Antibody edits against a Bacillales rhodanese domain-containing protein

The target is a rhodanese domain-containing protein from Bacillales: MVKKITPKELHFMLQGEEKVMVLDVRAEEKFHQFHIEEPNVESCNIPKTTIFGLEESGDELSLPKSREVVVTCTTGNSAAKCADILDRQNYQVILLEGGITAWKEYLKSLEDE

The starting antibody Fv, numbered sequentially along each chain: VH: DVQLQESGPGLVKPSQSLSLTCSVTGYSIIIGFYWNWIRQFPGNKLEWMGYIAYRGKTGYNPSLKNRVSITRDTSKNQFFLKLNSVTAEDTARYYCTRGFYYLAYWGQGTLVTVSA VL: DIVMTQSQKFMSTSVGDRVSITCKASQNVESFLAWYQQKPGQSPKLLIYSASNRYTGVPDRFTGSGSGTDFTLTINNMKSEDLADYFCQQSYNTPLTFGAGTKLELK

Modelled complex:
């Protein structure tokens, strides 16, 4: 079963010294409108349709297998499916619980109204 | 190396405003992290006053919300504390810090005395 | 607000002792807990973050333990330079809050 983290846990990781790789599996258009852009984030975008096809195609992604990759989408459902596929392909994946939506809500909760 | 240094008047009269500057070297305050003000009272009690985040948003201790503001000058890599309507109870050593989940970088602190 | 309670305001100890300082949170803070050391005339210095992780440069005689509401900082083989005030701090929710501190003193 793929490991999960909350937005608070991701934010904690981002306060450290090491970079965190974040894979966004939404469509390219949505990625360009908004994605997680933090100083310690290495963002990349691979649409879920490319990942869904991996087991059929046998292709290799431009993602490292030697580092953990946090996988996200809008609400986490597509990212969970993508994470399962990537895990079977021997990628080290972590699912961001609640996706971009939960991330935005968490950051907003840290601010004054 | 990241360094933080507090500066400002050490003596403030009651009912006036306390204003302090934190000068940061070795890291840009707009690149990352949370930039806090924390004070330490006589008797050693520590109180988090608030932060300004790297994106410019602020968060304040509710006990101080109506009196405190934190601002910055990104061109000078400085952030500021303003505390209004001070009383003798605001006498403390004021620190600026970097962090949120843990505070690894602290300034030396500056003593502010509120006295007539 | 999450209240952090350090029930021991003072602790008498001797060089070489094992010392345990406790901290209790008024609600579950998971592992969002840090420990600081402060010597007279100095700023607080981070010792432990995330309840049990030693910060860079902190001697291994300092260990943190606990999760949820009950936390302990342990100093094994106490040294004279460890005579200081010790504070816990939660970062689970704002406002960030500190314990009142525990001062280690020689017997």
């Amino acid at each position: 079963m793929v490991k999960k983290i909350t937005p608070k846990e991701l934010h904690f990781m981002l306060q450290g010294e090491e970079k965190v790789m974040v894979l966004d599996v939404r469509a390219e258009e949505k990625f360009h409108q908004f994605h997680i852009e933090e100083p310690n984030v290495e963002s990349c975008n691979i649409p879920k349709t490319t990942i869904f096809g991996l087991e059929e195609s046998g292709d290799e992604l431009s993602l490292p297998k030697s580092r953990e990759v946090v996988v996200t989408c809008t609400t986490g459902n597509s990212a969970a499916k993508c994470a399962d596929i990537l895990d079977r392909q021997n990628y080290q994946v972590i699912l961001l619980e609640g996706g971009i939506t939960a991330w935005k809500e968490y950051l907003k909760s840290l601010e004054d109204e | 190396d990241v360094q933080l240094q507090e500066s400002g008047p050490g003596l403030v009269k009651p009912s006036q405003s306390l204003s302090l500057t934190c000068s940061v070297t070795g890291y840009s305050i707009i690149i990352g992290f949370y930039w806090n003000w924390i004070r330490q009272f006589p008797g050693n009690k520590l109180e988090w006053m608030g932060y300004i985040a790297y994106r410019g948003k602020t968060g304040y201790n509710p006990s101080l919300k109506n009196r405190v503001s934190i601002t910055r000058d990104t061109s000078k890599n400085q952030f500021f504390l303003k505390l209004n309507s001070v009383t003798a109870e605001d006498t403390a050593r004021y620190y600026c810090t970097r962090g949120f989940y843990y505070l690894a970088y602290w300034g030396q602190g500056t003593l502010v005395t509120v006295s007539a | 607000d999450i209240v952090m309670t350090q029930s021991q305001k003072f602790m008498s100890t001797s060089v070489g002792d094992r010392v345990s300082i406790t901290c209790k949170a008024s609600q579950n803070v998971e592992s969002f807990l840090a420990w600081y050391q402060q010597k007279p005339g100095q700023s607080p210095k981070l010792l432990i973050y995330s309840a049990s992780n030693r910060y860079t440069g902190v001697p291994d005689r300092f260990t943190g333990s606990g999760s949820g509401t009950d936390f302990t900082l342990t100093i094994n083989n106490m040294k004279s330079e460890d005579l200081a005030d010790y504070f816990c701090q939660q970062s689970y929710n704002t406002p960030l809050t500190f314990g009142a501190g525990t001062k280690l003193e020689l017997k």

Nothing here is measured; every structure and outcome is a model's prediction.

The first design makes heavy Y102T in CDR-H3. The starting antibody has no reliable placement on the target, so Tyr102 has no assignable contacts. From what the model says, the edit likely diminishes binding. The threonine version cannot be placed either, so contacts offer no explanation. The start remains the incumbent, the best design so far.

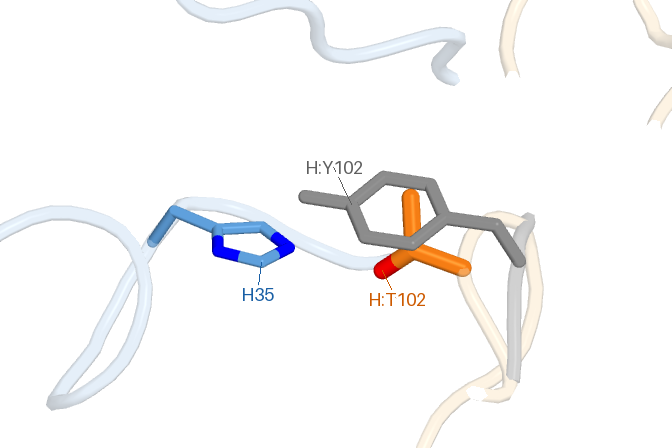
Heavy Y102T with target His35, the old binder overlaid on the new pose; close-ups show old side chains in gray, new ones in orange and target residues in blue. These views use one predicted model apiece and draw its polar contacts as dashes; some don't hold up in repeat predictions, and the text doesn't count them.

Light T94S removes a methyl group in CDR-L3, again from a residue without assignable contacts. The model says it greatly strengthens the interface, and this design becomes the incumbent. The antibody now takes a definite pose, yet Ser94 makes no consistent contact with the target, leaving the gain unexplained.

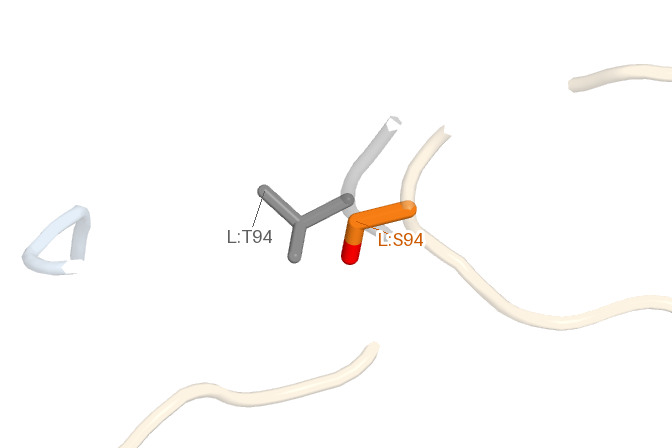
Light T94S, with no target residue near enough to draw.

The next design pairs heavy K57H with heavy Y101M. Lys57, in CDR-H2, rests against target Glu111. Tyr101, in CDR-H3, lies against target His11, Phe12 and Gln15 and hydrogen-bonds to target His11 and Tyr106. As I read the prediction, the pair is a large loss for binding, and it is dropped. The pose becomes uncertain. Flexible methionine may replace a flat ring poorly, but either edit could be responsible.

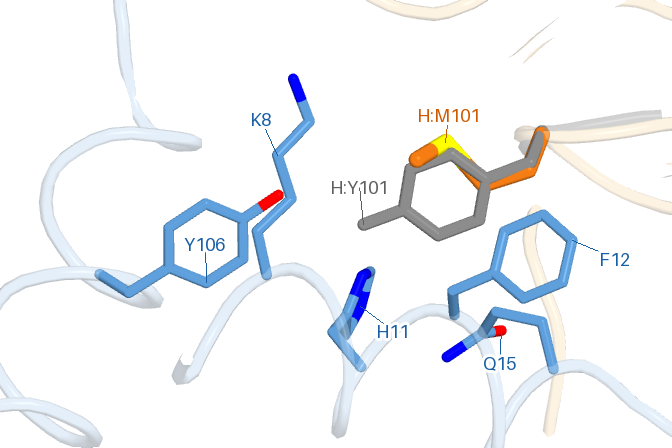
Heavy Y101M, overlaid on the earlier pose, with target Lys8, His11, Phe12, Gln15 and Tyr106.

Now take heavy F33S, heavy Y101T and light Y92E. Heavy Phe33, in CDR-H1, touches target Gln15, heavy Tyr101 covers the helix around target His11, and light Tyr92, in CDR-L3, hydrogen-bonds through its backbone to target Lys8. When you put these edits into the binder, predicted affinity falls sharply, so the incumbent stays. No dependable pose remains. Losing three rings plausibly removes much packing surface, though their shares cannot be separated.

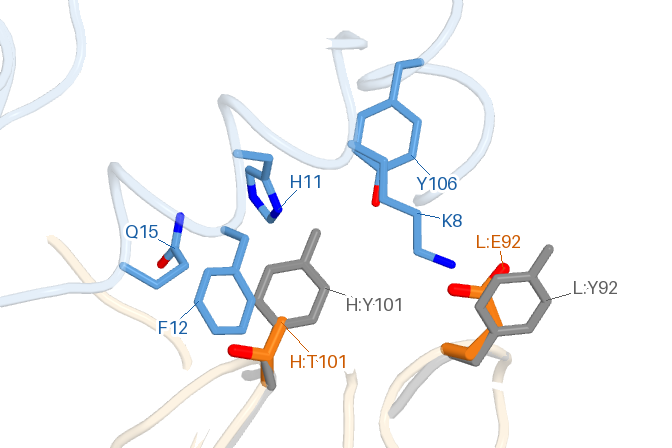
Heavy Y101T and light Y92E, overlaid on the earlier pose, with target Lys8, His11, Phe12, Gln15 and Tyr106.

Another design combines heavy Y34F, heavy Y101N and light Y92E. Heavy Tyr34, in CDR-H1, hydrogen-bonds to target His11 and touches both it and Gln15; the other two tyrosines have the contacts just described. The predicted effect on binding is strongly detrimental, and none is kept. The model cannot settle on a placement. The missing hydroxyl at heavy 34, the missing rings and the added charge are all possible causes.

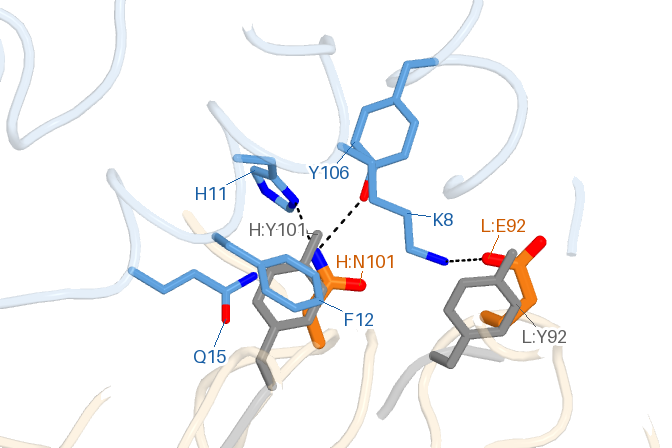
Heavy Y101N and light Y92E with target Lys8, His11, Phe12, Gln15 and Tyr106.

Heavy F33Y and light F32Y each add a hydroxyl to a ring. Heavy Phe33 leans on target Gln15, and light Phe32, in CDR-L1, on target Lys8 and Phe12. Set against the incumbent, the pair is predicted to bind better, and both are kept. The rings retain their partners, while heavy Tyr33 adds hydrogen bonds to target Asn40 and the Gly16 backbone. Heavy Tyr54 loses contact with target Pro39. Bridging two target loops is a plausible source of the gain, although neither edit is tested alone.

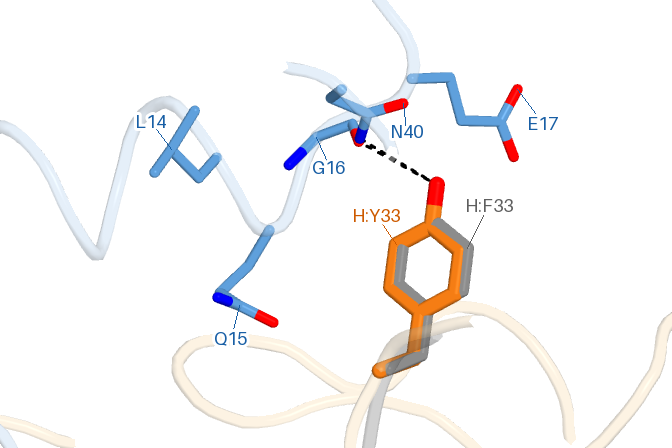
Heavy F33Y with target Leu14, Gln15, Gly16, Glu17 and Asn40.

Heavy G59E replaces a CDR-H2 glycine that just grazes target Asp112. From what the model says, it likely diminishes binding severely, so glycine stays. The antibody has no clear pose. A carboxylate may be repelled by the target's acidic tail, or the site may lack room for a side chain.

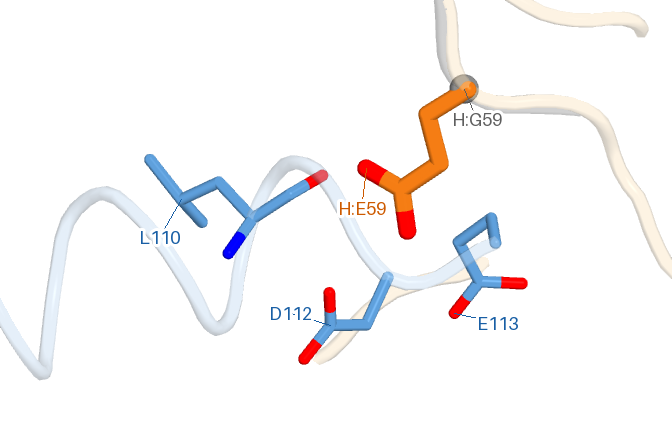
Heavy G59E with target Leu110, Asp112 and Glu113.

Next come heavy I31S, light S50G and light N93K. Heavy Ile31, in CDR-H1, sits against target Pro39, light Ser50, in CDR-L2, brushes target Phe12, and light Asn93, in CDR-L3, has no regular partner. The model says the trio strengthens the interface, and all are carried forward. Ser31 and Gly50 only skim those same partners and Lys93 finds none, but heavy Tyr101 now also reaches target Lys8. The benefit may be an indirect adjustment of fit, attributable to no single edit.

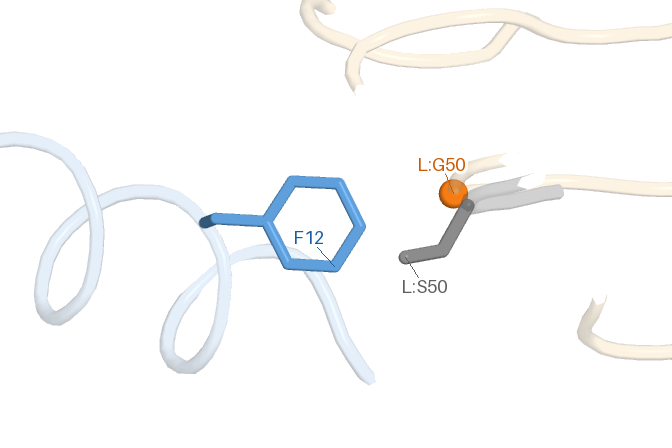
Light S50G with target Phe12.

Heavy Y101Q exchanges a ring for an amide. Tyr101 currently touches target Lys8, His11, Phe12 and Gln15 and hydrogen-bonds to target His11 and Tyr106. The way I see the prediction, this is a major loss for binding, and tyrosine stays. The placement is no longer reliable. Glutamine can still form hydrogen bonds, so this lone edit suggests that the broad ring matters.

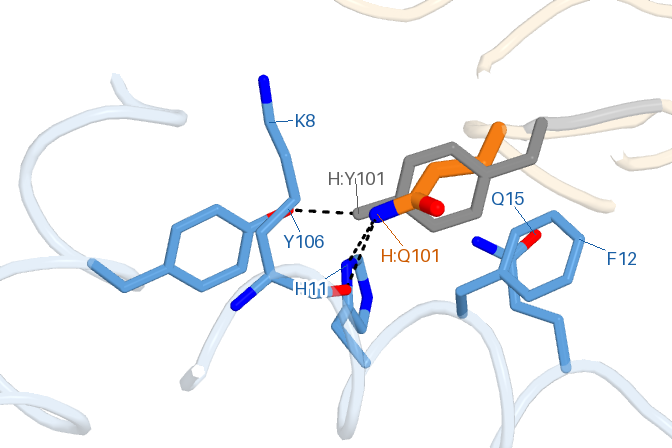
Heavy Y101Q with target Lys8, His11, Phe12, Gln15 and Tyr106.

Light Y49K changes a framework tyrosine that rests on target Phe12. When you put it into the binder, predicted affinity rises, giving a new incumbent. Lys49 has no lasting target contact, while heavy Tyr105 gains packing against target Glu17. Removing the ring may let CDR-H3 settle differently, and positive charge may suit this acidic target, but both ideas are inferences.

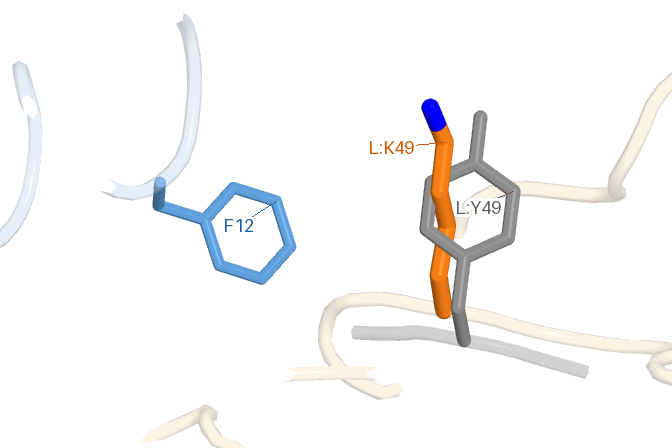
Light Y49K with target Phe12.

Consider heavy Y51V, light Y32N and light S91I. Heavy Tyr51, in CDR-H2, lightly touches target Leu110, light Tyr32 lies against target Lys8 and Phe12, and light Ser91, in CDR-L3, grazes that lysine. The computed effect on binding is highly detrimental, and the set is discarded. No trustworthy pose emerges. Lost aromatic packing or crowding by the branched isoleucine could each contribute.

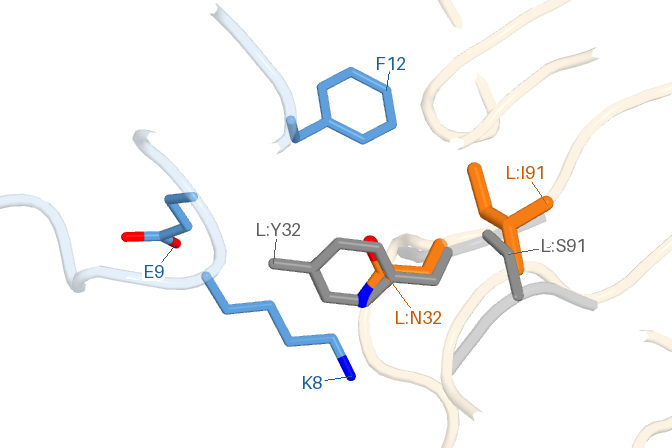
Light Y32N and S91I, overlaid on the earlier pose, with target Lys8, Glu9 and Phe12.

Heavy A53D comes together with heavy Y101F. Ala53, in CDR-H2, has no consistent target contact, while Tyr101 spans target Lys8, His11, Phe12 and Gln15 and hydrogen-bonds as before. Relative to the incumbent, the pair is predicted to bind worse and is not kept. Asp53 finds no partner, and Phe101 loses the hydrogen bonds and the Gln15 contact. Elsewhere in the heavy chain, Phe100 and Tyr102 gain contacts with target Gln15, Tyr34 leaves it, and Tyr105 stops packing against target Glu17. This design alone cannot tell us which edit drives the shift.

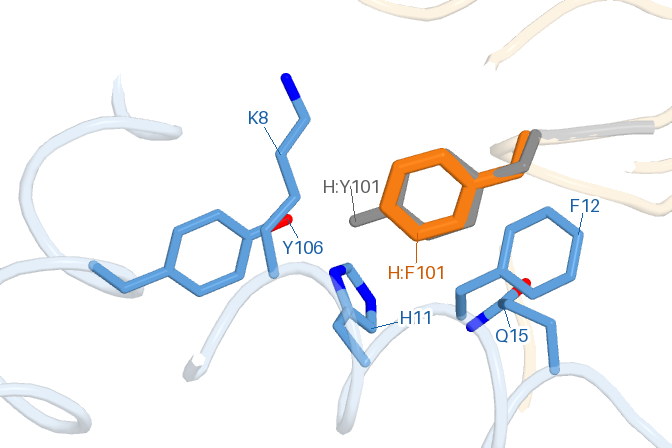
Heavy Y101F with target Lys8, His11, Phe12, Gln15 and Tyr106.

Heavy Y101F by itself removes only the hydroxyl from the tyrosine that bonds to target His11 and Tyr106. From what the model says, it likely has little or no effect on binding, and the incumbent keeps tyrosine. Phe101 loses the hydrogen bonds but still covers target Lys8, His11, Phe12 and Gln15. The ring therefore seems to do most of the work, and the previous loss points to A53D, alone or in combination.

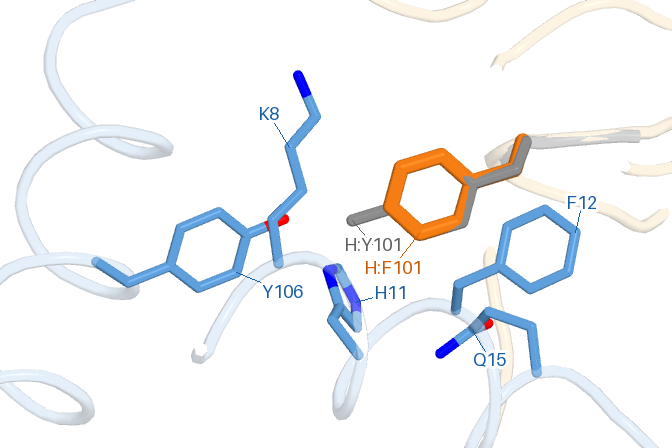
Heavy Y101F with target Lys8, His11, Phe12, Gln15 and Tyr106.

The next design makes heavy S31H, Y33M and R98E. Ser31 skims target Pro39, Tyr33 engages target Gln15, Gly16 and Asn40, and Arg98, in CDR-H3, forms a salt bridge with target Glu17. The model says these edits greatly weaken the interface, so the incumbent stands. The pose is indeterminate. Charge reversal would face one acid with another, and methionine cannot reproduce tyrosine's hydrogen bonds, but no cause is isolated.

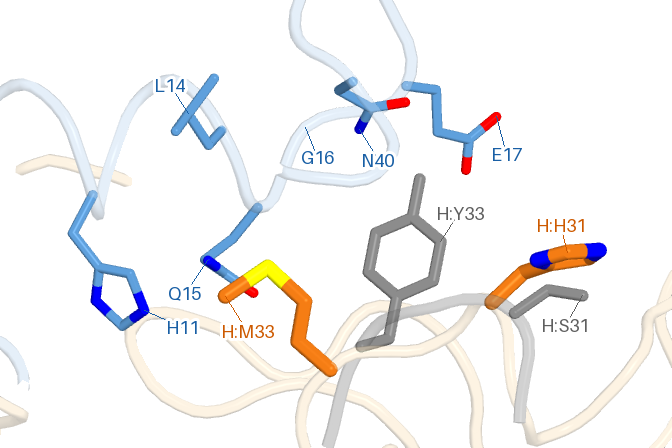
Heavy Y33M and S31H, overlaid on the earlier pose, with target His11, Leu14, Gln15, Gly16, Glu17 and Asn40.

Heavy Y34H and Y102N replace two tyrosines with smaller polar residues. Tyr34 engages target His11 and Gln15, while Tyr102 lies on target Phe12 and hydrogen-bonds to the Gly16 backbone. By my reading of the prediction, the pair is a large loss for binding, and it is dropped. His34 holds no stable contact, and Asn102 keeps only Phe12. Heavy Tyr54 also loses its hydrogen bond to target Glu38, and heavy Tyr101 its contact with target Lys8. The shorter side chains may fail to reach their partners, loosening the neighboring fit.

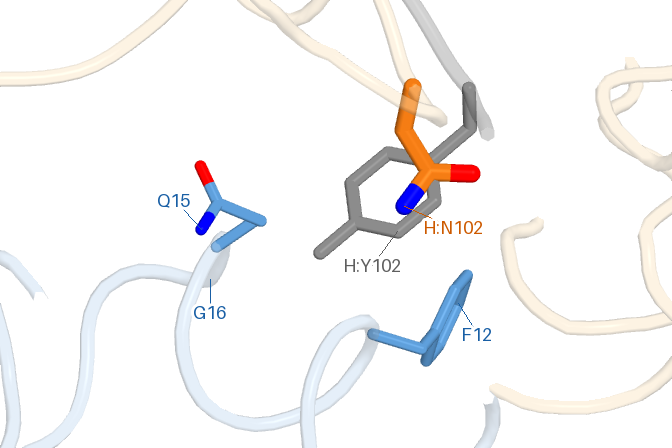
Heavy Y102N with target Phe12, Gln15 and Gly16.

Heavy Y101Q returns, now with light Lys49 present, replacing the ring that covers target Lys8, His11, Phe12 and Gln15. When you put it into this binder, predicted affinity falls steeply, and tyrosine stays. This time there is a pose to inspect. Gln101 hydrogen-bonds to target His11 and Tyr106, and through its backbone to Gln15, but packs only against Phe12. Heavy Tyr34 loses its His11 bond and Gln15 packing, and light Tyr32 leaves Phe12. New contacts from heavy Tyr51 to target Leu110, and from heavy Phe100 and Tyr102 to target Gln15, do not compensate. Compare phenylalanine: the ring without the hydrogen bonds appears sufficient, whereas the bonds without the ring do not.

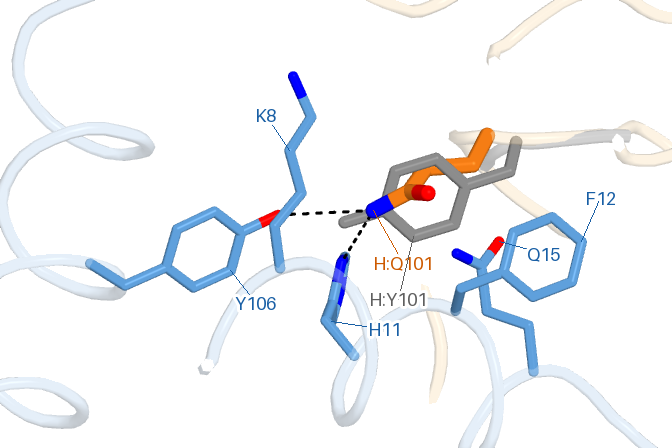
Heavy Y101Q with target Lys8, His11, Phe12, Gln15 and Tyr106.

The best design overall carries heavy I31S and F33Y with light F32Y, Y49K, S50G, N93K and T94S. It has a confidently modelled interface and is predicted to bind far better than the start.

Its sequence is: VH: DVQLQESGPGLVKPSQSLSLTCSVTGYSIISGYYWNWIRQFPGNKLEWMGYIAYRGKTGYNPSLKNRVSITRDTSKNQFFLKLNSVTAEDTARYYCTRGFYYLAYWGQGTLVTVSA VL: DIVMTQSQKFMSTSVGDRVSITCKASQNVESYLAWYQQKPGQSPKLLIKGASNRYTGVPDRFTGSGSGTDFTLTINNMKSEDLADYFCQQSYKSPLTFGAGTKLELK

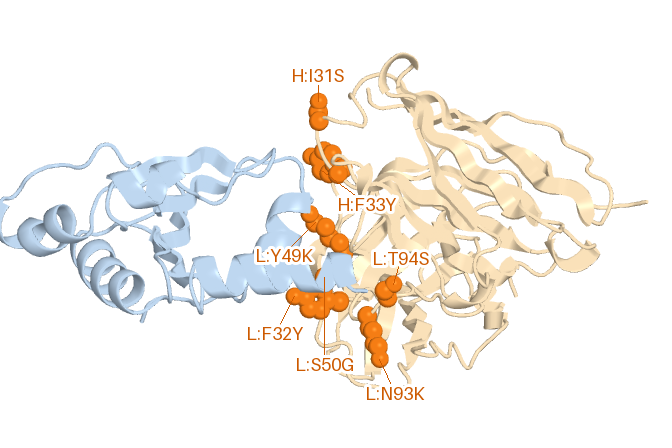
The whole final complex, with the target in pale blue, the binder in pale orange and side chains that differ from the start as orange spheres.

The predictions favor aromatic side chains over the target helix bearing Lys8, His11, Phe12 and Gln15. The evidence is clearest at heavy 101, where tyrosine or phenylalanine serves. Heavy Tyr34, Phe100 and Tyr102 and light Tyr32 complete that surface, and the backbone of light Tyr92 bonds to target Lys8.

Around this core, they favor hydrogen-bond donors and positive charge on the heavy chain. Tyr33 bridges target Gly16 and Asn40, Arg98 and Tyr105 meet target Glu17, and Tyr54 meets target Glu38 and Pro39. Arg55 and Lys57 bond to the target backbone at Glu37 and Glu111, respectively. These roles rest on modelled contacts or combined edits, so they are less certain.

The predictions disfavor trading the central rings for small or flexible side chains, and they disfavor acids at heavy 59 and probably heavy 53 and 98. They also favor light Ser94 and Lys49, although neither keeps a steady hold on the target, so positions just outside the contact surface deserve attention too.